Design review of a nanobody against a Lactobacillus UbiC transcription regulator-associated domain

The starting design is a 122-residue nanobody (VHH) that the modelling cannot place reliably on its target, a UbiC transcription regulator-associated domain-containing protein from Lactobacillus. All structures and binding outcomes here are computed, and none has been checked by experiment.

Target sequence, possibly a single domain of the protein: MRENDPVYEIIRLRLLNDEPLVIEHTYMPVSQVPALSKRILEGSIYSYLHKKLHIKFGGVFRRIKADLPDKYDRQYLGANESTPILEIEQIVWTNSGVNLEYSRSRNL

Starting nanobody: EVQLVESGGGVVQPGGSLRLSCAASGFTFSEELMYWYRQAAGIERELIASIFRSGGTDYADSVKGRFTISRDNSENTMYLQMNSLRAEDTGLYYCVKFSRRNSIVLLADFVWGQGTLVTVSS

Predicted structure:
């Protein structure tokens, strides 16, 4: 990604039984993911990439770790100081090797 | 259009009680997840109580057994009964709404009330 290329910063909560369980911090280059709308962000971003933009995915890297809660986890998931958090860090790229996503999801 | 208005805050001695209200308008109240958050000076907002559409409730450990969340769907109002108040309960208390149209909610779309101040001091 070029130094001056803009990125979307997307913070989403995922609910189960009306309770927030996951907070996702996602970064995507604007040049690769044009016209992200609120409707797309409330649904499956990857369905949009595949079905509307026809992006060919090359691969994914994931790192999974246990962690203590950060500011967002406490504020939006209701975690206290000792609640265990599972973090999944993810990098996704296209079949041409262009970075498409960097994200961290933080799970109760 | 969407409005959450907290009331009922005030000054109270330790061991006292307060009842907070959150009057809601501009949305279908009975279909929404509702929450109470608080924020003491200089620290981060804390989720302290949740009430679900089913009427189920959840509480932070710091308030469990002392605070009770409830809702009256006919009056579009959520309540927080706070008993056995302590100095550490001092702060701004906010009611908060999440959208429940789908399982994914954007952080930018959370709706917060203005807050009502609770001061617990002798």
């Amino acid at each position: 990604m070029r130094e001056n290329d803009p990125v979307y910063e997307i913070i989403r909560l995922r609910l189960l039984n009306d309770e927030p369980l996951v907070i996702e911090h996602t970064y995507m280059p604007v040049s690769q993911v044009p016209a992200l709308s609120k409707r797309i962000l409330e649904g499956s971003i990857y369905s949009y990439l595949h079905k509307k933009l026809h992006i060919k995915f090359g691969g994914v890297f994931r790192r999974i770790k246990a962690d203590l809660p950060d500011k967002y986890d406490r504020q939006y998931l209701g975690a206290n100081e000792s609640t265990p958090i599972l973090e999944i860090e993810q990098i996704v790229w296209t079949n041409s090797g262009v970075n498409l996503e960097y994200s961290r999801s933080r799970n109760l | 259009e969407v409005q959450l208005v907290e009331s009922g805050g005030g000054v109270v001695q330790p061991g006292g009680s307060l009842r907070l209200s959150c009057a809601a308008s501009g949305f279908t109240f009975s279909e929404e997840l509702m929450y109470w958050y608080r924020q003491a000076a200089g620290i981060e907002r804390e989720l302290i109580a949740s009430i679900f559409r089913s009427g189920g409730t959840d509480y932070a450990d710091s308030v469990k057994g002392r605070f009770t969340i409830s809702r009256d769907n006919s009056e579009n109002t959520m309540y927080l009964q706070m008993n056995s108040l302590r100095a550490e309960d001092t702060g701004l208390y906010y009611c908060v709404k999440f959208s429940r149209r789908n399982s994914i909610v954007l952080l930018a779309d959370f709706v917060w009330g203005q807050g009502t101040l609770v001061t617990v001091s002798s």

Residues are numbered sequentially along each chain, not by an antibody scheme. Every edit is to the binder, and each mutant is made from and compared with the current lead, initially the starting design.

1. The edit p.Leu107Met replaces a branched CDR3 side chain with a more flexible one. Without a settled pose, Leu107 has no contacts to assign. The change seems to hurt predicted binding. The mutant is no easier to place, so the structure offers no explanation.

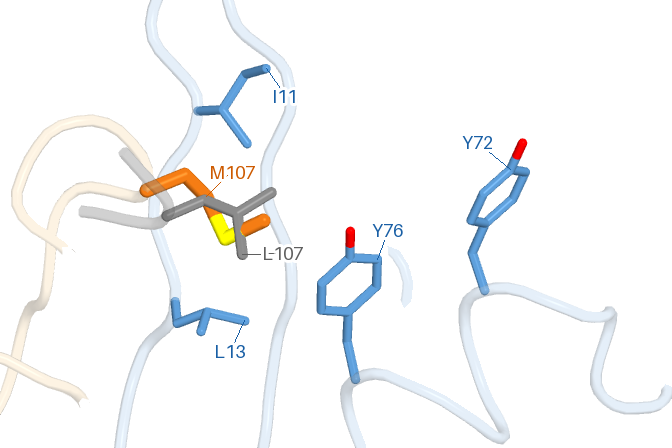
The p.Leu107Met edit, with the old side chain in gray, the new one in orange, and target Ile11, Leu13, Tyr72 and Tyr76 in blue. Each close-up shows one of several predicted models, with close polar atoms joined by dashes; the text follows the consensus of the predictions, so the two can differ.

2. In p.Ser103Leu, a small polar CDR3 residue with undetermined partners becomes larger and hydrophobic. The predicted consequence is weakened binding. The pose remains unresolved; added bulk may be unwelcome here, but no contact demonstrates it.

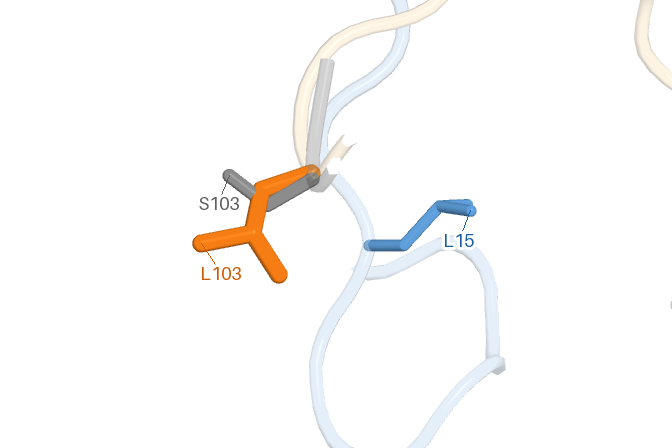
The p.Ser103Leu edit beside target Leu15.

3. The same exchange is made elsewhere in CDR3 by p.Ser99Leu, again at a serine with no assignable contacts. Binding to the target is tentatively predicted to be reduced. With still no dependable pose, the cause is unknown.

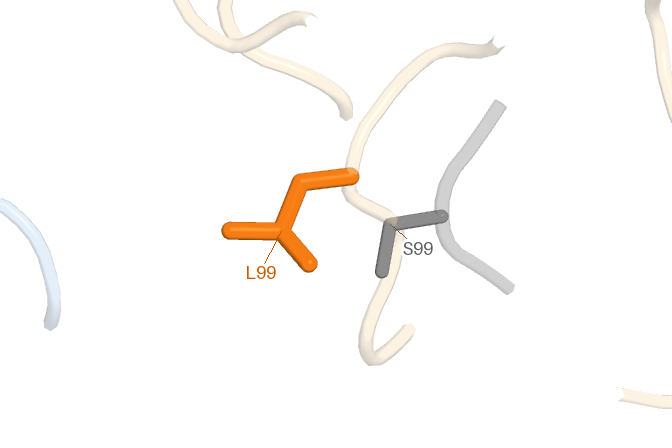
The p.Ser99Leu edit, with no target residue near enough to draw.

4. The edit p.Asp58Arg reverses a charge in CDR2, where the aspartate has no established partner. Following it, the nanobody is predicted to bind more strongly. A definite pose now appears, with Arg58 forming a salt bridge to target Glu19. Attraction has probably replaced repulsion between two carboxylates. This mutant becomes the current lead.

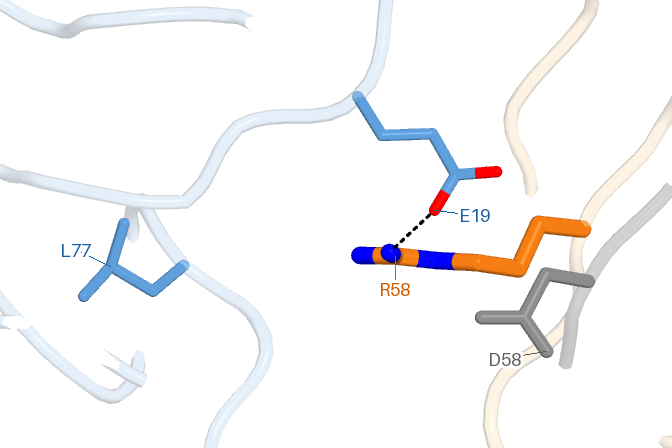
The p.Asp58Arg edit with target Glu19 and Leu77.

5. In p.Ile104Gln, an amide replaces a CDR3 side chain that rests against target Arg12, Arg14, Glu42 and Gly43. With glutamine in place, predicted binding falls, and the pose becomes uncertain. Arginine and glutamate have nonpolar stems beneath their charged tips, which may explain why this polar-looking patch prefers isoleucine.

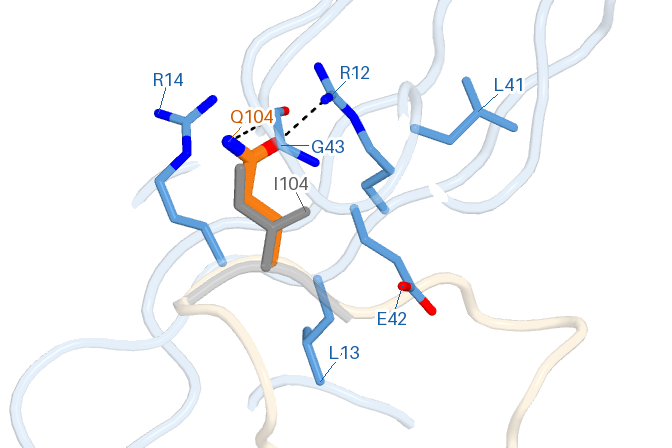
The p.Ile104Gln edit among target Arg12, Arg14, Glu42, Gly43 and their neighbours.

6. The edit p.Asp109His alters a CDR3 aspartate that forms a salt bridge with target Lys38 but also lies near the like charge of target Glu42. The change seems to hurt predicted binding badly. No reliable pose survives. The lysine pairing is probably worth more than any relief from repulsion, and a mostly neutral histidine would replace it poorly.

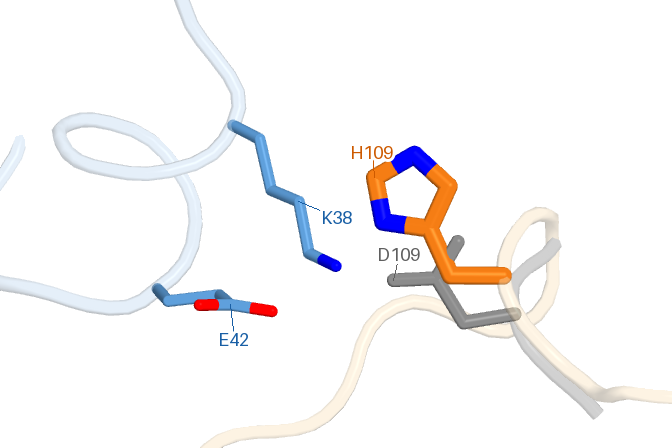
The p.Asp109His edit with target Lys38 and Glu42.

7. In p.Leu107Trp, a large ring replaces a leucine that, in the current lead, nestles against target Ile11, Tyr72 and Tyr76 and shares a backbone hydrogen bond with that isoleucine. The computed consequence is weakened binding. The mutant cannot be placed with confidence. Since methionine also fares worse, this site may select for leucine's shape beyond simple hydrophobicity.

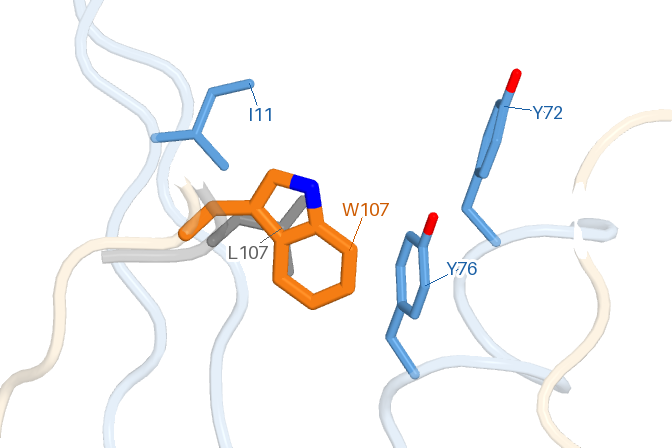
The p.Leu107Trp edit with target Ile11, Tyr72 and Tyr76.

8. The edit p.Asn102Trp replaces a CDR3 asparagine that hydrogen-bonds to the backbone of target Glu42. Binding afterward is, by prediction, sharply reduced. The binder loses its defined placement, plausibly because a bulky indole cannot reproduce the bonding geometry of a small amide.

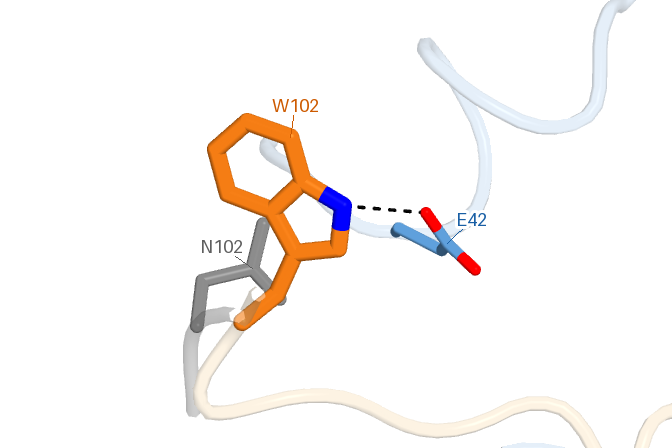
The p.Asn102Trp edit beside target Glu42.

9. With p.Asp109Trp, the aspartate paired with target Lys38 becomes a large aromatic residue. Following this edit, the nanobody is expected to bind far more weakly, and its pose is unresolved. Both replacements at this position remove the negative charge, pointing to the salt bridge, although both also add bulk.

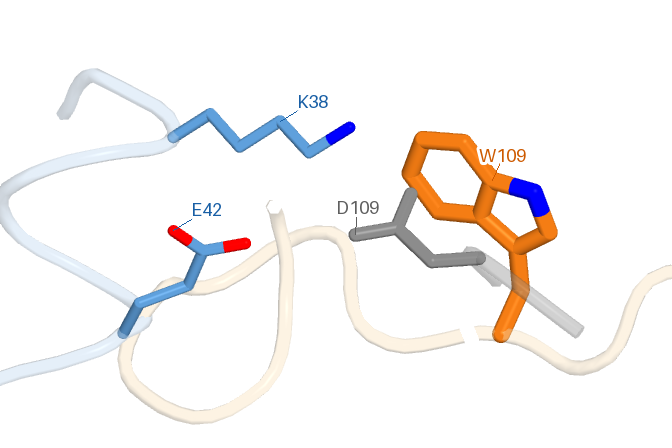
The p.Asp109Trp mutant laid onto the earlier design's pose, with target Lys38 and Glu42.

10. The edit p.Val105Met lengthens a CDR3 residue that touches target Leu15 and pairs, backbone to backbone, with target Leu13. With methionine in place, modelled binding falls. No trustworthy contacts remain to inspect, but a longer side chain may fit poorly where the loop runs close along the target's strand.

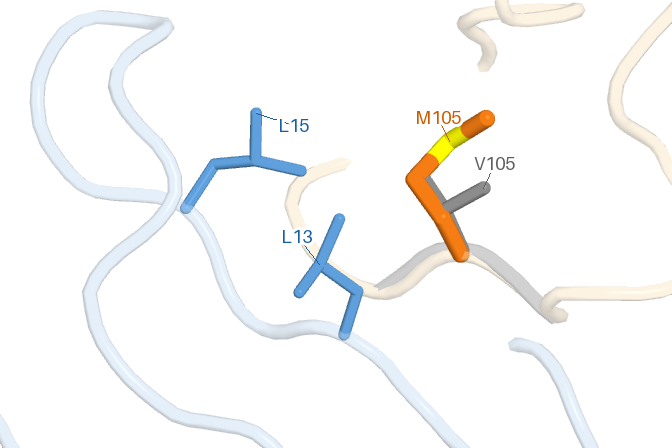
The p.Val105Met edit with target Leu13 and Leu15.

11. In p.Asn102Met, a flexible nonpolar residue replaces the asparagine bonded to the backbone of target Glu42. The change seems to hurt computed binding, and leaves the pose in doubt. Methionine's side chain cannot donate that hydrogen bond; together with the tryptophan result, this suggests a need for a compact polar group.

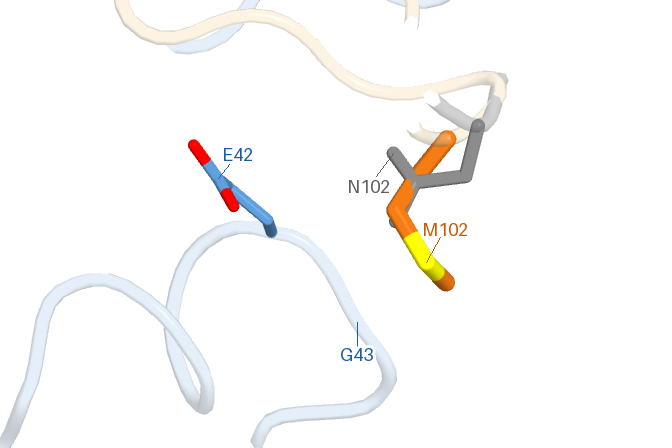
The p.Asn102Met edit with target Glu42 and Gly43.

12. The edit p.Ser103Gly removes the side chain from a residue whose backbone hydrogen-bonds to that of target Leu15. The predicted consequence is strengthened binding. The bond persists while nearby packing shifts: binder Arg101 meets target Glu42 and binder Val105 settles against target Leu13, whereas binder Phe98 and Ile104 leave target Leu15 and Arg14, respectively. Glycine's small size and backbone freedom may let the loop seat better, consistent with leucine's poor showing here. The edit joins p.Asp58Arg in the current lead.

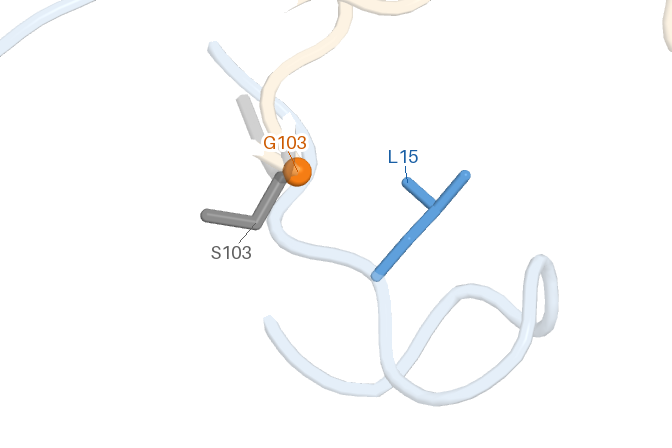
The p.Ser103Gly edit beside target Leu15.

13. In p.Val105Ser, a small polar residue replaces the valine that now touches target Leu13 and Leu15. Predicted binding is, tentatively, unchanged. Ser105 keeps both the backbone bond and the packing with target Leu13 but loses Leu15, while binder Phe98 and Asp109 gain packing against target Leu13 and Lys38, respectively. These gains may offset the loss. The current lead keeps valine.

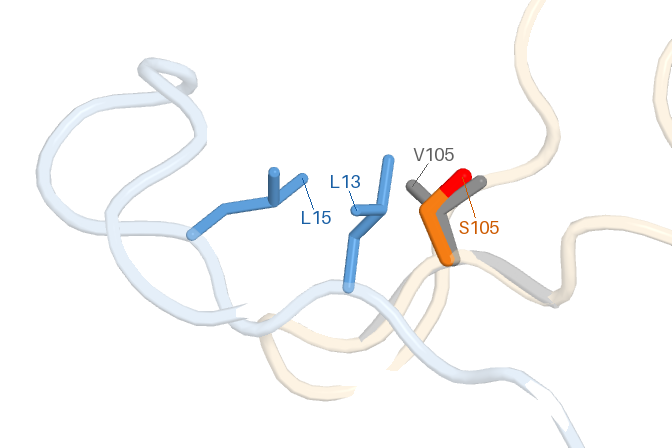
The p.Val105Ser edit with target Leu13 and Leu15.

14. The edit p.Arg58Thr puts a short, neutral residue in place of the arginine paired with target Glu19. Following it, the nanobody is predicted to bind more weakly. Thr58 makes no consistent contact with the target. Arginine therefore seems to contribute through its own reach and charge, beyond merely displacing the original aspartate.

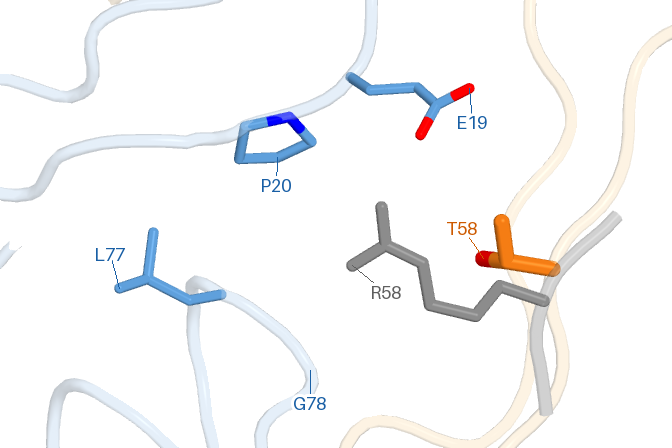
The p.Arg58Thr edit with target Glu19, Pro20, Leu77 and Gly78.

15. In p.Phe52Arg, a positive side chain replaces a CDR2 ring lying against target Asp18 and Glu19. With arginine in place, computed binding stays about level. Arg52 still touches target Asp18 and forms a salt bridge to Glu19. That glutamate already pairs with binder Arg58, so a second partner may only compensate for the lost ring. The edit is not carried forward.

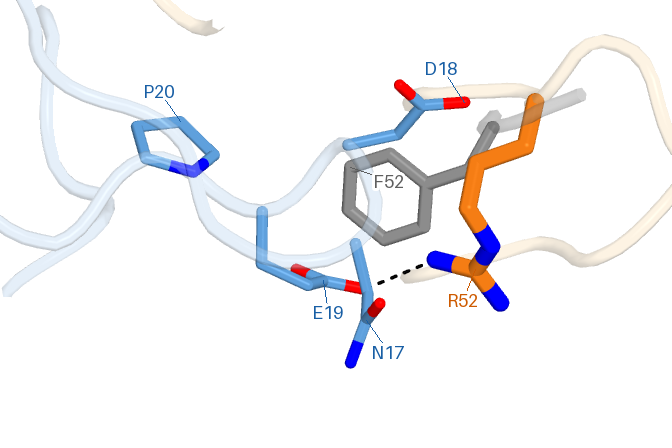
The p.Phe52Arg edit with target Asn17, Asp18, Glu19 and Pro20.

16. The edit p.Phe110Lys exchanges a CDR3 ring touching target Leu13 and Tyr76 for a flexible, charged chain. The change seems to help predicted binding greatly. Lys110 retains only the tyrosine contact. Elsewhere, binder Tyr35 now lies against target Tyr76 and hydrogen-bonds to its backbone, and binder Phe52 reaches target Pro20, while binder Leu33 and Val105 lose target Asp18 and Leu15, respectively. Lysine forms no salt bridge, so the benefit may come from letting the binder resettle around target Tyr76. This mutant becomes the current lead.

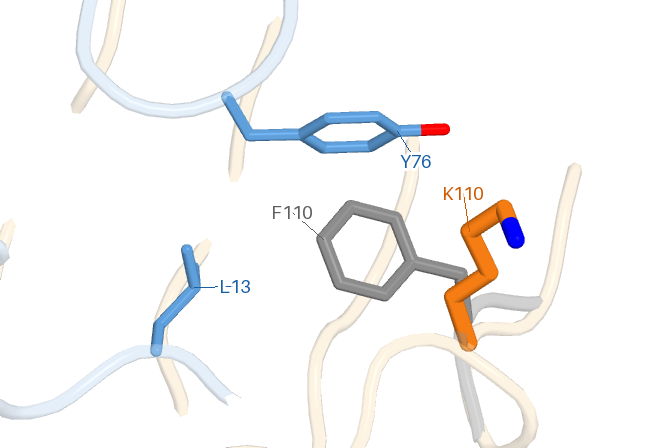
The p.Phe110Lys edit with target Leu13 and Tyr76.

17. In p.Val105Ala, the valine that touches target Leu13 and bonds to its backbone is trimmed to a methyl side chain. The modelled consequence is weakened binding. Both interactions remain, and binder Phe98 gains contact with the same leucine. The contacts do not explain why alanine costs something when serine, on an earlier lead, is tolerated.

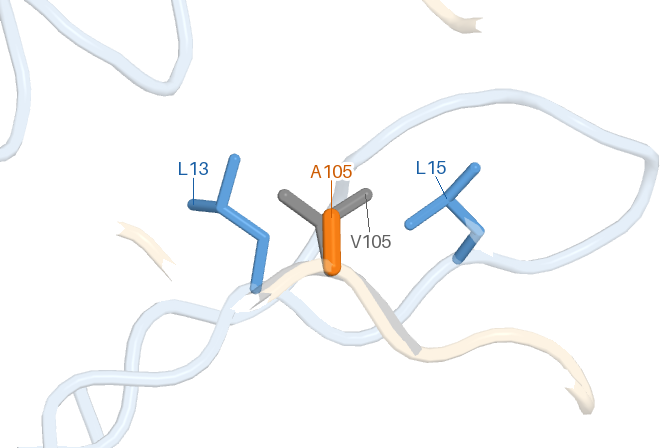
The p.Val105Ala edit with target Leu13 and Leu15.

18. The edit p.Gly103Phe adds a ring to the residue paired with the backbone of target Leu15. Binding to the target is then predicted to be greatly reduced. The backbone bond holds, and binder Leu33 and Val105 gain contact with that leucine, but binder Tyr35 loses both its interactions with target Tyr76. Bulk here probably shifts the binder at the expense of more valuable contacts, in keeping with the leucine and glycine results.

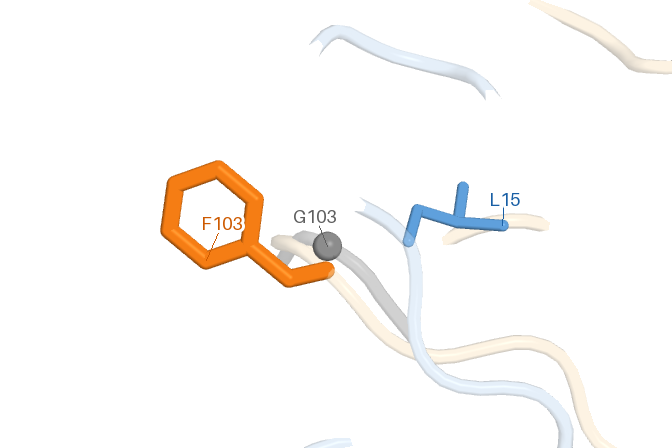
The p.Gly103Phe edit beside target Leu15.

The best design of the series is mutant 16, carrying p.Asp58Arg/p.Ser103Gly/p.Phe110Lys. It ranks far above the start in predicted binding and has a confidently modelled interface.

Its sequence: EVQLVESGGGVVQPGGSLRLSCAASGFTFSEELMYWYRQAAGIERELIASIFRSGGTRYADSVKGRFTISRDNSENTMYLQMNSLRAEDTGLYYCVKFSRRNGIVLLADKVWGQGTLVTVSS

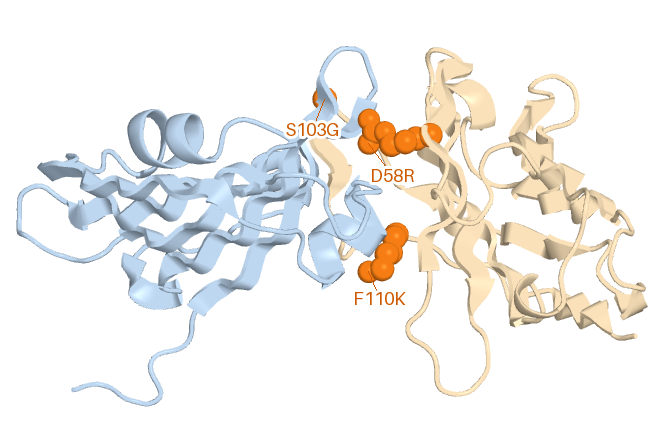
The whole final complex, with the target in pale blue, the binder in pale orange and the side chains that differ from the start as orange spheres.

The predictions favor a CDR3 that runs along the target's strand, with binder residues 103, 105 and 107 making backbone hydrogen bonds to target Leu15, Leu13 and Ile11, respectively. Glycine does best at 103, valine suits 105 with serine tolerated, and leucine fits 107. Around this pairing, they favor hydrophobic binder Ile104 against target Arg12 and Glu42, the small amide of binder Asn102 at the backbone of target Glu42, and acidic binder Asp109 opposite target Lys38.

At the target's acidic Asp18 and Glu19, the preference is for a long, positive side chain at binder position 58. Binder Arg53 and Arg100 also form salt bridges there, though neither is varied, and a further arginine at 52 brings no predicted gain. Near target Tyr76, lysine is favored over phenylalanine at binder position 110, and the contacts of binder Tyr35 appear worth protecting. Framework contacts, including binder Tyr37 with target Gln75 and binder Glu44 with target Arg74, extend the interface but remain untested by edits.

The predictions argue against larger or longer side chains at binder positions 103, 105 and 107, alanine at 105, glutamine at 104, and giving up the polar interactions at 58, 102 and 109.